The target was PadR, a PadR family transcriptional regulator from Actinomycetota.

Target sequence: MPTSDRTAQLRKGVLELAILAVLDRDECYSIEIIDRLGEHPALTATPGTVYPLLARLDKAEKVATRWAEAPGGPPRKYYRLTDEGRAALAEGSTAWTALSGAMHHILHLEGTE

Starting nanobody: EVQLVESGGGLVQPGGSLTLSCAASGFTSSSDSYAWYRQAPGKKRELVAGIYSGGEIDYMDSVKGRFTISRDNAKNSVYLQMNSLRAEDTAVYYCARFRYEDGSDYAGDYSWGQGTLVTVSS

The site comprised target helix residues S30, I31, Y51, L54, A55 and K59, strand residues T65, W67, A68, R76, K77 and Y79, and loop residues Y29, E69, P74 and P75. Numbering ran sequentially along each chain, not by an antibody scheme. All structures and binding outcomes were computed, not measured.

At the start, binder framework residue L47 lay against target A68, E69 and P75. CDR2 gathered around target W67, while CDR3 reached from target P74 to S30 and Y51. This design was the first incumbent.

Trial 1 made Y52F in CDR2 and D102E in CDR3. Y52 had rested on target W67 and P75, and D102 had grazed target Y51. The variant was predicted to bind more tightly than the incumbent and replaced it. F52 kept both partners, suggesting that the hydroxyl was dispensable, while E102 made no lasting contact. Binder S53 and D105 gained packing against target W67, and D105 also hydrogen-bonded to target Y51.

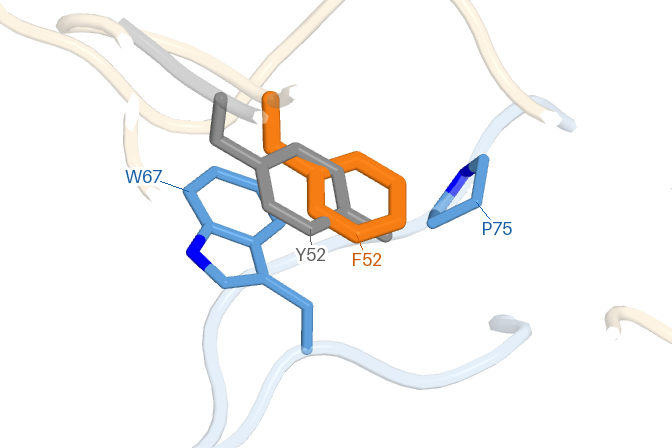
Y52F beside target W67 and P75, with the old side chain gray, the new one orange and target residues blue. The close-ups each come from a single predicted structure, whose polar contacts are dashed; some don't hold up in repeat predictions, and the text doesn't count them.

Trial 2 combined F98P, D105S and Y106L in CDR3. F98 had covered target P74 and P75, D105 had hydrogen-bonded to target S30, Y51 and the K77 backbone, and Y106 had leaned on target R76. According to the model, binding decreased sharply. No reliable pose emerged, though proline might have distorted the loop.

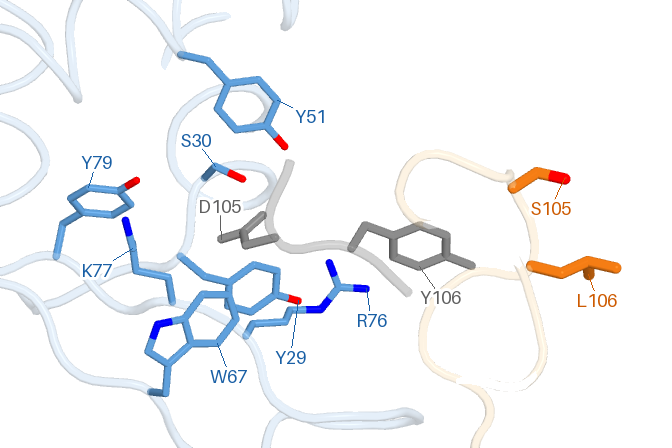
D105S and Y106L overlaid on the earlier pose, near target S30, Y51, R76 and K77.

Trial 3 tried S53I, G103V and Y106E. S53 had touched target W67, G103 had brushed target Y51, and Y106 had met target R76. The modelled variant looked like a worse binder. I53 still reached W67, but the pose moved and neither V103 nor E106 held a contact. Binder D105 lost its hydrogen bonds to target S30 and Y51, a likely cost.

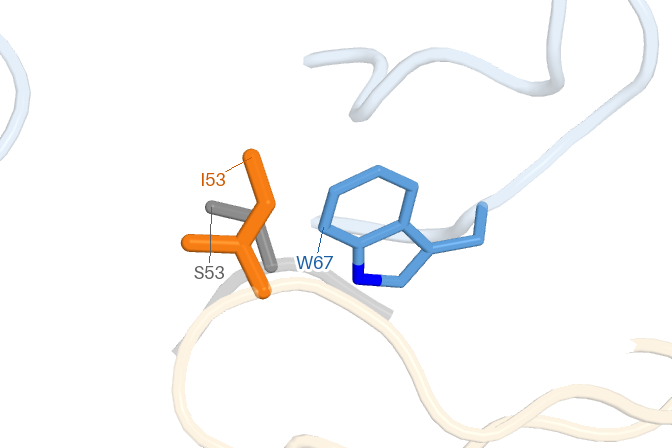
S53I beside target W67.

Trial 4 paired G103I with A107Y, where G103 had skimmed target Y51 and A107 had sat against target P74. As a result, much predicted affinity was lost. The binder could not be placed with confidence, perhaps because larger side chains crowded CDR3.

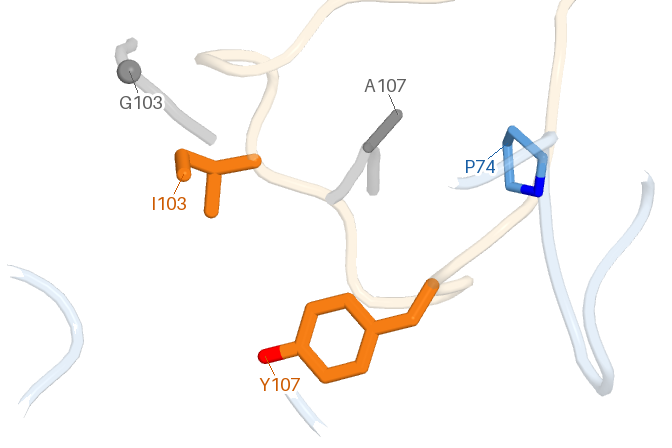
A107Y and G103I overlaid on the earlier pose, with target P74.

Trial 5 made E56W, D105L and A107I. In CDR2, E56 had hydrogen-bonded to target W67 and formed a salt bridge with target K77. D105 had bonded to target S30, Y51 and K77, and A107 had touched target P74. The variant was predicted to bind far less tightly. Its pose was uncertain, but the loss of two hydrogen-bonding carboxylates was a plausible cause.

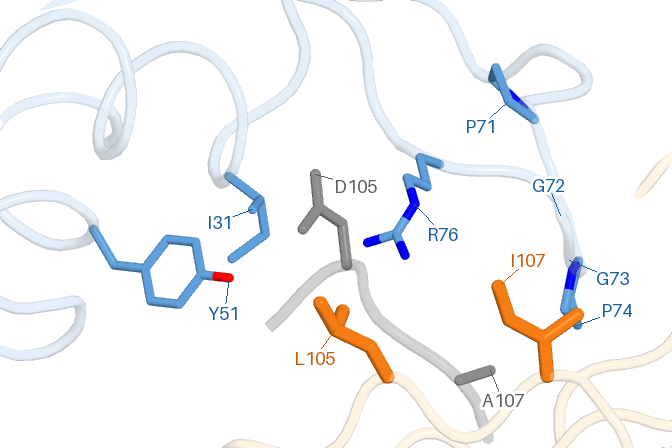
D105L and A107I overlaid on the earlier pose, near target I31, Y51, P74 and R76.

Trial 6 tested F52I and S53Y. Both old residues had contacted target W67, and F52 also target P75. In the model, binding fell steeply. No dependable pose remained; isoleucine may have been a poor substitute for a flat ring against tryptophan and proline.

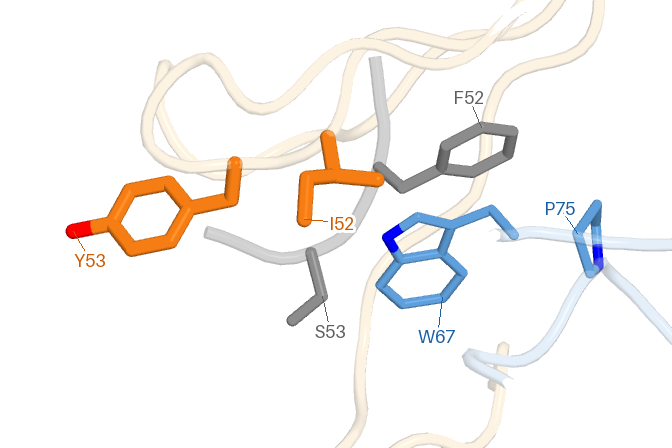
F52I and S53Y overlaid on the earlier pose, with target W67 and P75.

Trial 7 combined S53E, D58L and S104G. S53 and D58 had lain against target W67, with D58 also bonding to its backbone, and S104 had touched target Y51. The modelled variant looked like a better binder and became the incumbent. In a shifted pose, L58 covered target W67, A68 and P75, a largely nonpolar patch that probably suited leucine. E53 and G104 made only glancing contacts. Binder M60 reached target E69, E102 met target Y51, and the G103 backbone bonded to target Y79. Losses included the salt bridge from binder E56 to target K77.

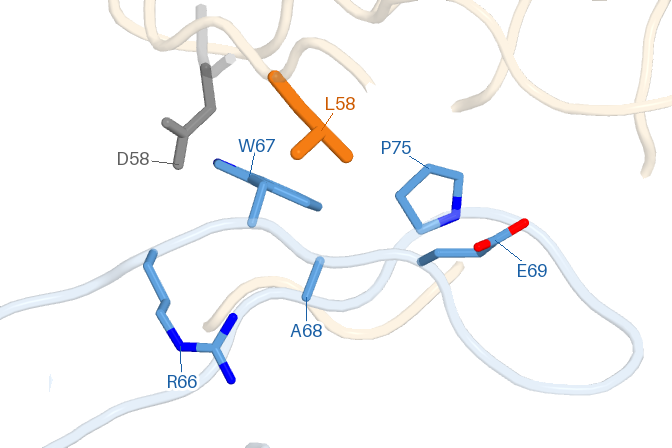
D58L beside target W67, A68, E69 and P75.

Trial 8 made F52G, F98L and Y106R. F52 had rested on target W67 and P75, and the other two on target P74. Predicted affinity dropped greatly as a result. There was no trustworthy pose, but removing three aromatic rings probably stripped away too much packing.

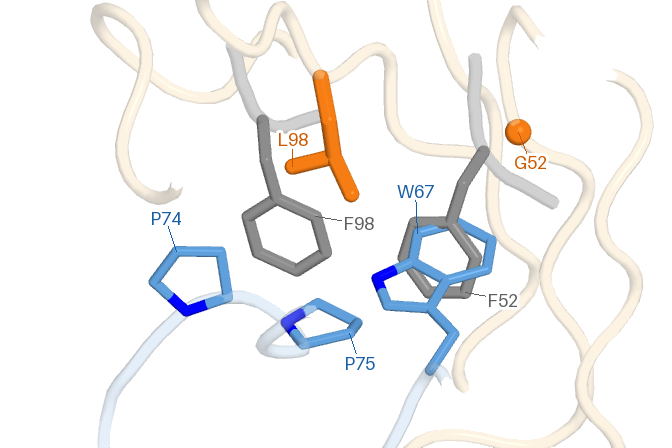
F98L and F52G with target W67, P74 and P75.

Trial 9 paired D105S with Y106E. By now D105 touched target I31 and bonded to target Y51, while Y106 lay on target P74. The variant was predicted to bind more tightly, and both changes were kept. S105 settled against target Y29, S30 and K77, hydrogen-bonding to the last two, partly through its backbone. E106 met target Y29 and formed a salt bridge with target R76. The small serine seemed to let the backbones approach while glutamate supplied a complementary charge. Each change had appeared in an earlier losing trial, so context evidently mattered.

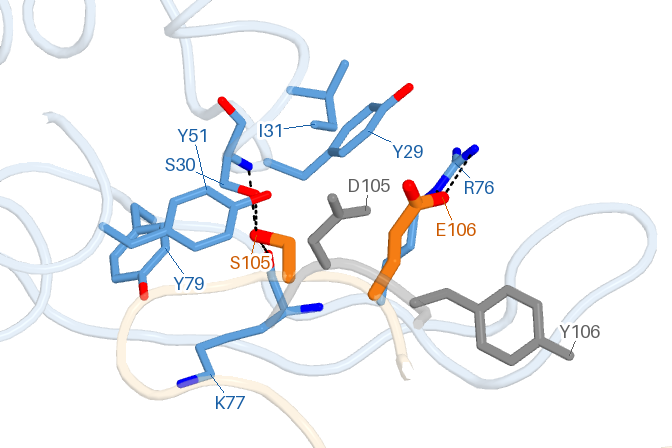
D105S and Y106E among target Y29, S30, R76 and K77.

Trial 10 tried F98L, G104S and S105D. F98 had covered target P74 and P75, G104 had brushed target S30, Y51, K77 and Y79, and S105 had bonded to target S30 and K77. According to the model, binding decreased greatly. L98 and S104 made only faint contact. D105 still bonded to S30 but not K77, and binder G103 lost its bond to target Y79, suggesting a less closely seated loop.

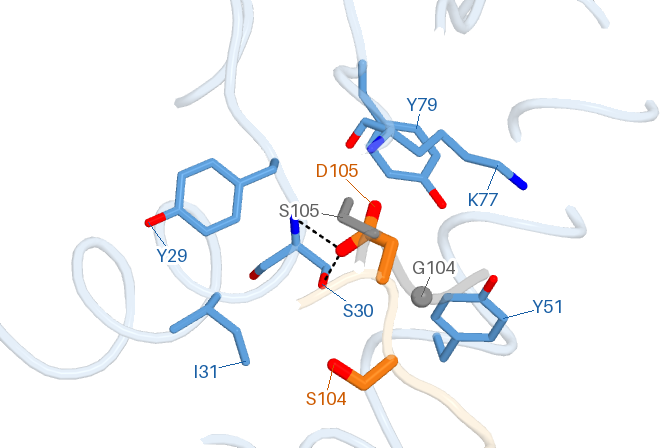
S105D and G104S near target Y29, S30, K77 and Y79.

Trial 11 made G103E and S105R. The G103 backbone had bonded to target Y79, and S105 to target S30 and K77. The computed variant looked like a worse binder. E103 bonded to target Y79 and R105 to target Y51, but these apparently could not replace the serine's network. Binder E106 also lost its packing against target R76.

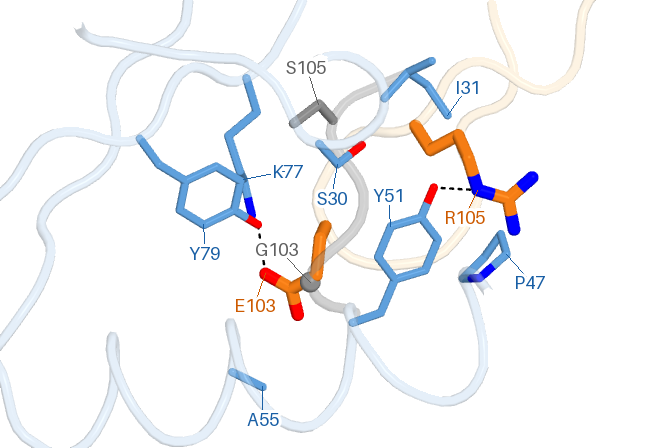
S105R and G103E near target I31, Y51 and Y79.

Trial 12 tested S105D and E106D. S105 had bonded to target S30 and K77, and E106 had paired with target R76. The result was a large loss of predicted affinity. D105 retained several hydrogen bonds, but D106 touched only target I31. Aspartate, despite having the same charge, was probably too short for the salt bridge.

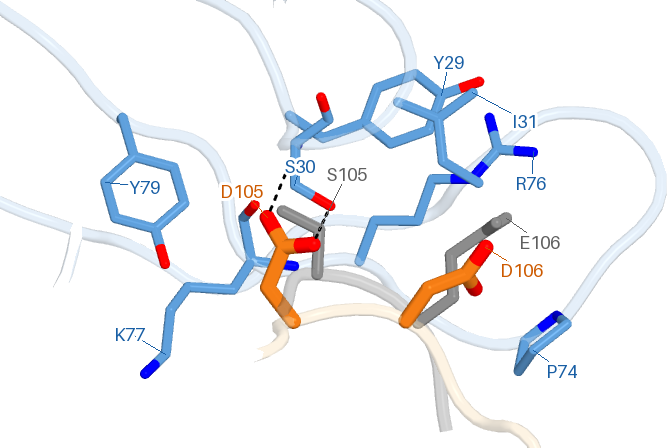
S105D and E106D near target S30, I31, R76 and K77.

Trial 13 combined F98L, E102D and E106Y. F98 had contacted target P74 and P75, E102 target A55, and E106 target Y29 and R76. The variant was predicted to bind less tightly. L98 and D102 only grazed the target, and Y106 turned to target P74. The missing salt bridge, along with bonds lost between binder S105 and target S30, offered a likely explanation.

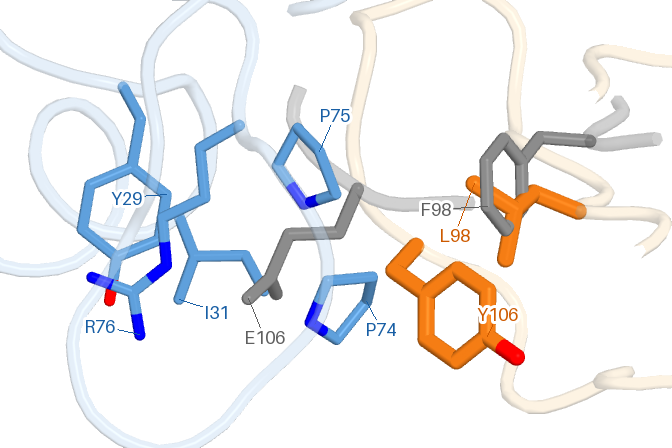
E106Y and F98L with target Y29, P74, P75 and R76.

Trial 14 made F52Y and G103T. F52 had lain on target W67 and P75, and the G103 backbone had bonded to target Y79. In the model, binding weakened drastically, leaving no credible pose. Tyrosine had been accommodated at position 52 in the starting design, so suspicion fell on the branched threonine, though it was not tested alone.

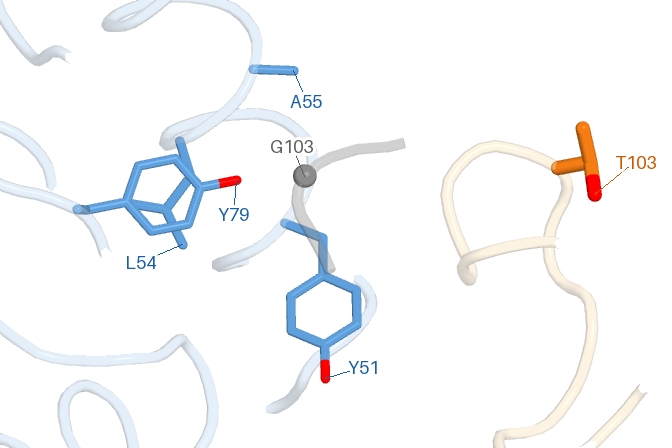
G103T overlaid on the earlier pose, near target Y51, L54, A55 and Y79.

Trial 15 paired E102D with E106L. E102 had touched target A55, and E106 target Y29 and R76. The modelled variant looked like a poorer binder. D102 moved to target Y51 and L106 to target P74. New hydrogen bonds from binder G103 and S105 apparently did not offset the loss of the R76 salt bridge and of another between binder E53 and target K77.

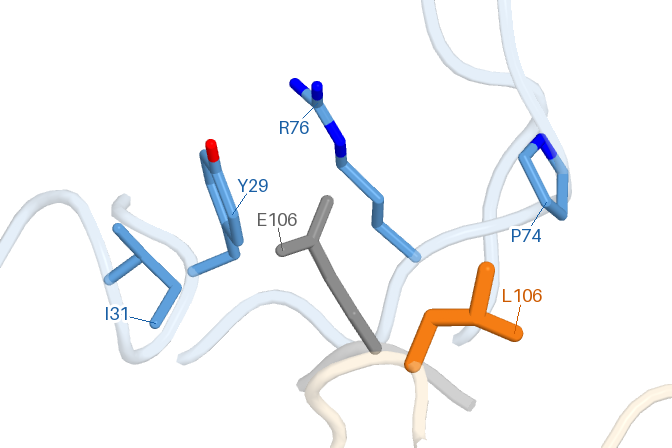
E106L with target Y29, I31, P74 and R76.

Trial 16 made S29F in CDR1, with F98L and G108T in CDR3. Of the old residues, only F98 had steadily touched the target, at P74 and P75. Predicted affinity was gained, and the variant became the incumbent. L98 kept target P74 and binder L58 regained target P75, while binder F29 and T108 made no stable contact. The contacts did not clearly explain the gain.

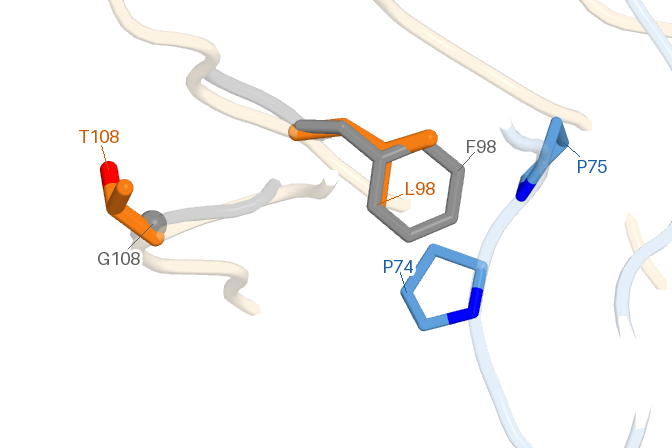
F98L and G108T with target P74 and P75.

Trial 17 tried E56D and L58I. E56 had hydrogen-bonded to target T65 and W67, and L58 had covered target W67, A68 and P75. According to the model, binding was about unchanged, and the incumbent stayed. I58 kept the same partners, while D56 touched W67 without either hydrogen bond, suggesting that those bonds contributed little.

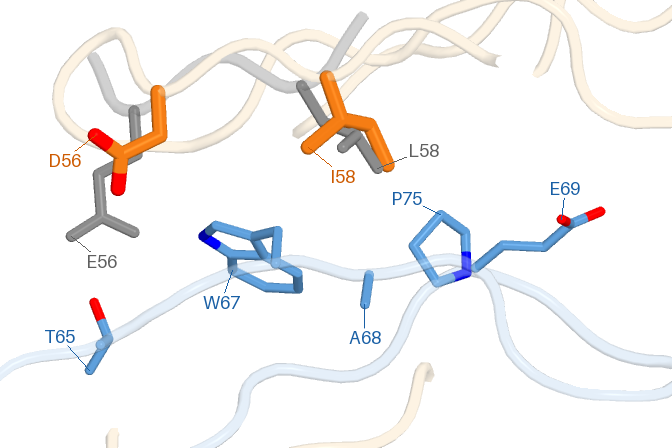
L58I and E56D beside target T65, W67, A68 and P75.

The best design came from trial 16 and carried S29F, Y52F, S53E, D58L, F98L, D102E, S104G, D105S, Y106E and G108T. It was predicted to bind far better than the start, with a confidently modelled interface.

Final sequence: EVQLVESGGGLVQPGGSLTLSCAASGFTFSSDSYAWYRQAPGKKRELVAGIFEGGEILYMDSVKGRFTISRDNAKNSVYLQMNSLRAEDTAVYYCARLRYEEGGSEATDYSWGQGTLVTVSS

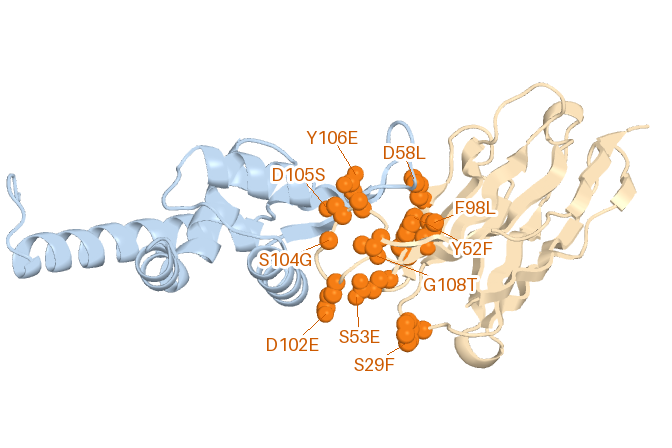
The final complex, with the target pale blue, the binder pale orange and side chains that differ from the start as orange spheres.

Since changes always came in groups, preferences at single positions remained inferences. Over target W67, A68 and P75, the predictions favored nonpolar cover: phenylalanine at binder position 52 and leucine or isoleucine at 58, supported by the unchanged L47 and Y100. Against target P74, they accepted leucine or phenylalanine at 98 and a small alanine at 107.

Along the rest of CDR3, the predictions favored glycine at 103 and 104 near target Y79, serine at 105 to hydrogen-bond with target S30 and K77, and glutamate at 106 to reach target R76. They argued against any tested replacement of G103, loss of the ring at 52, proline at 98 and bulk at 107. Once the S105 and E106 contacts had formed, they also disfavored a larger, charged residue at 105 and a shorter or uncharged one at 106.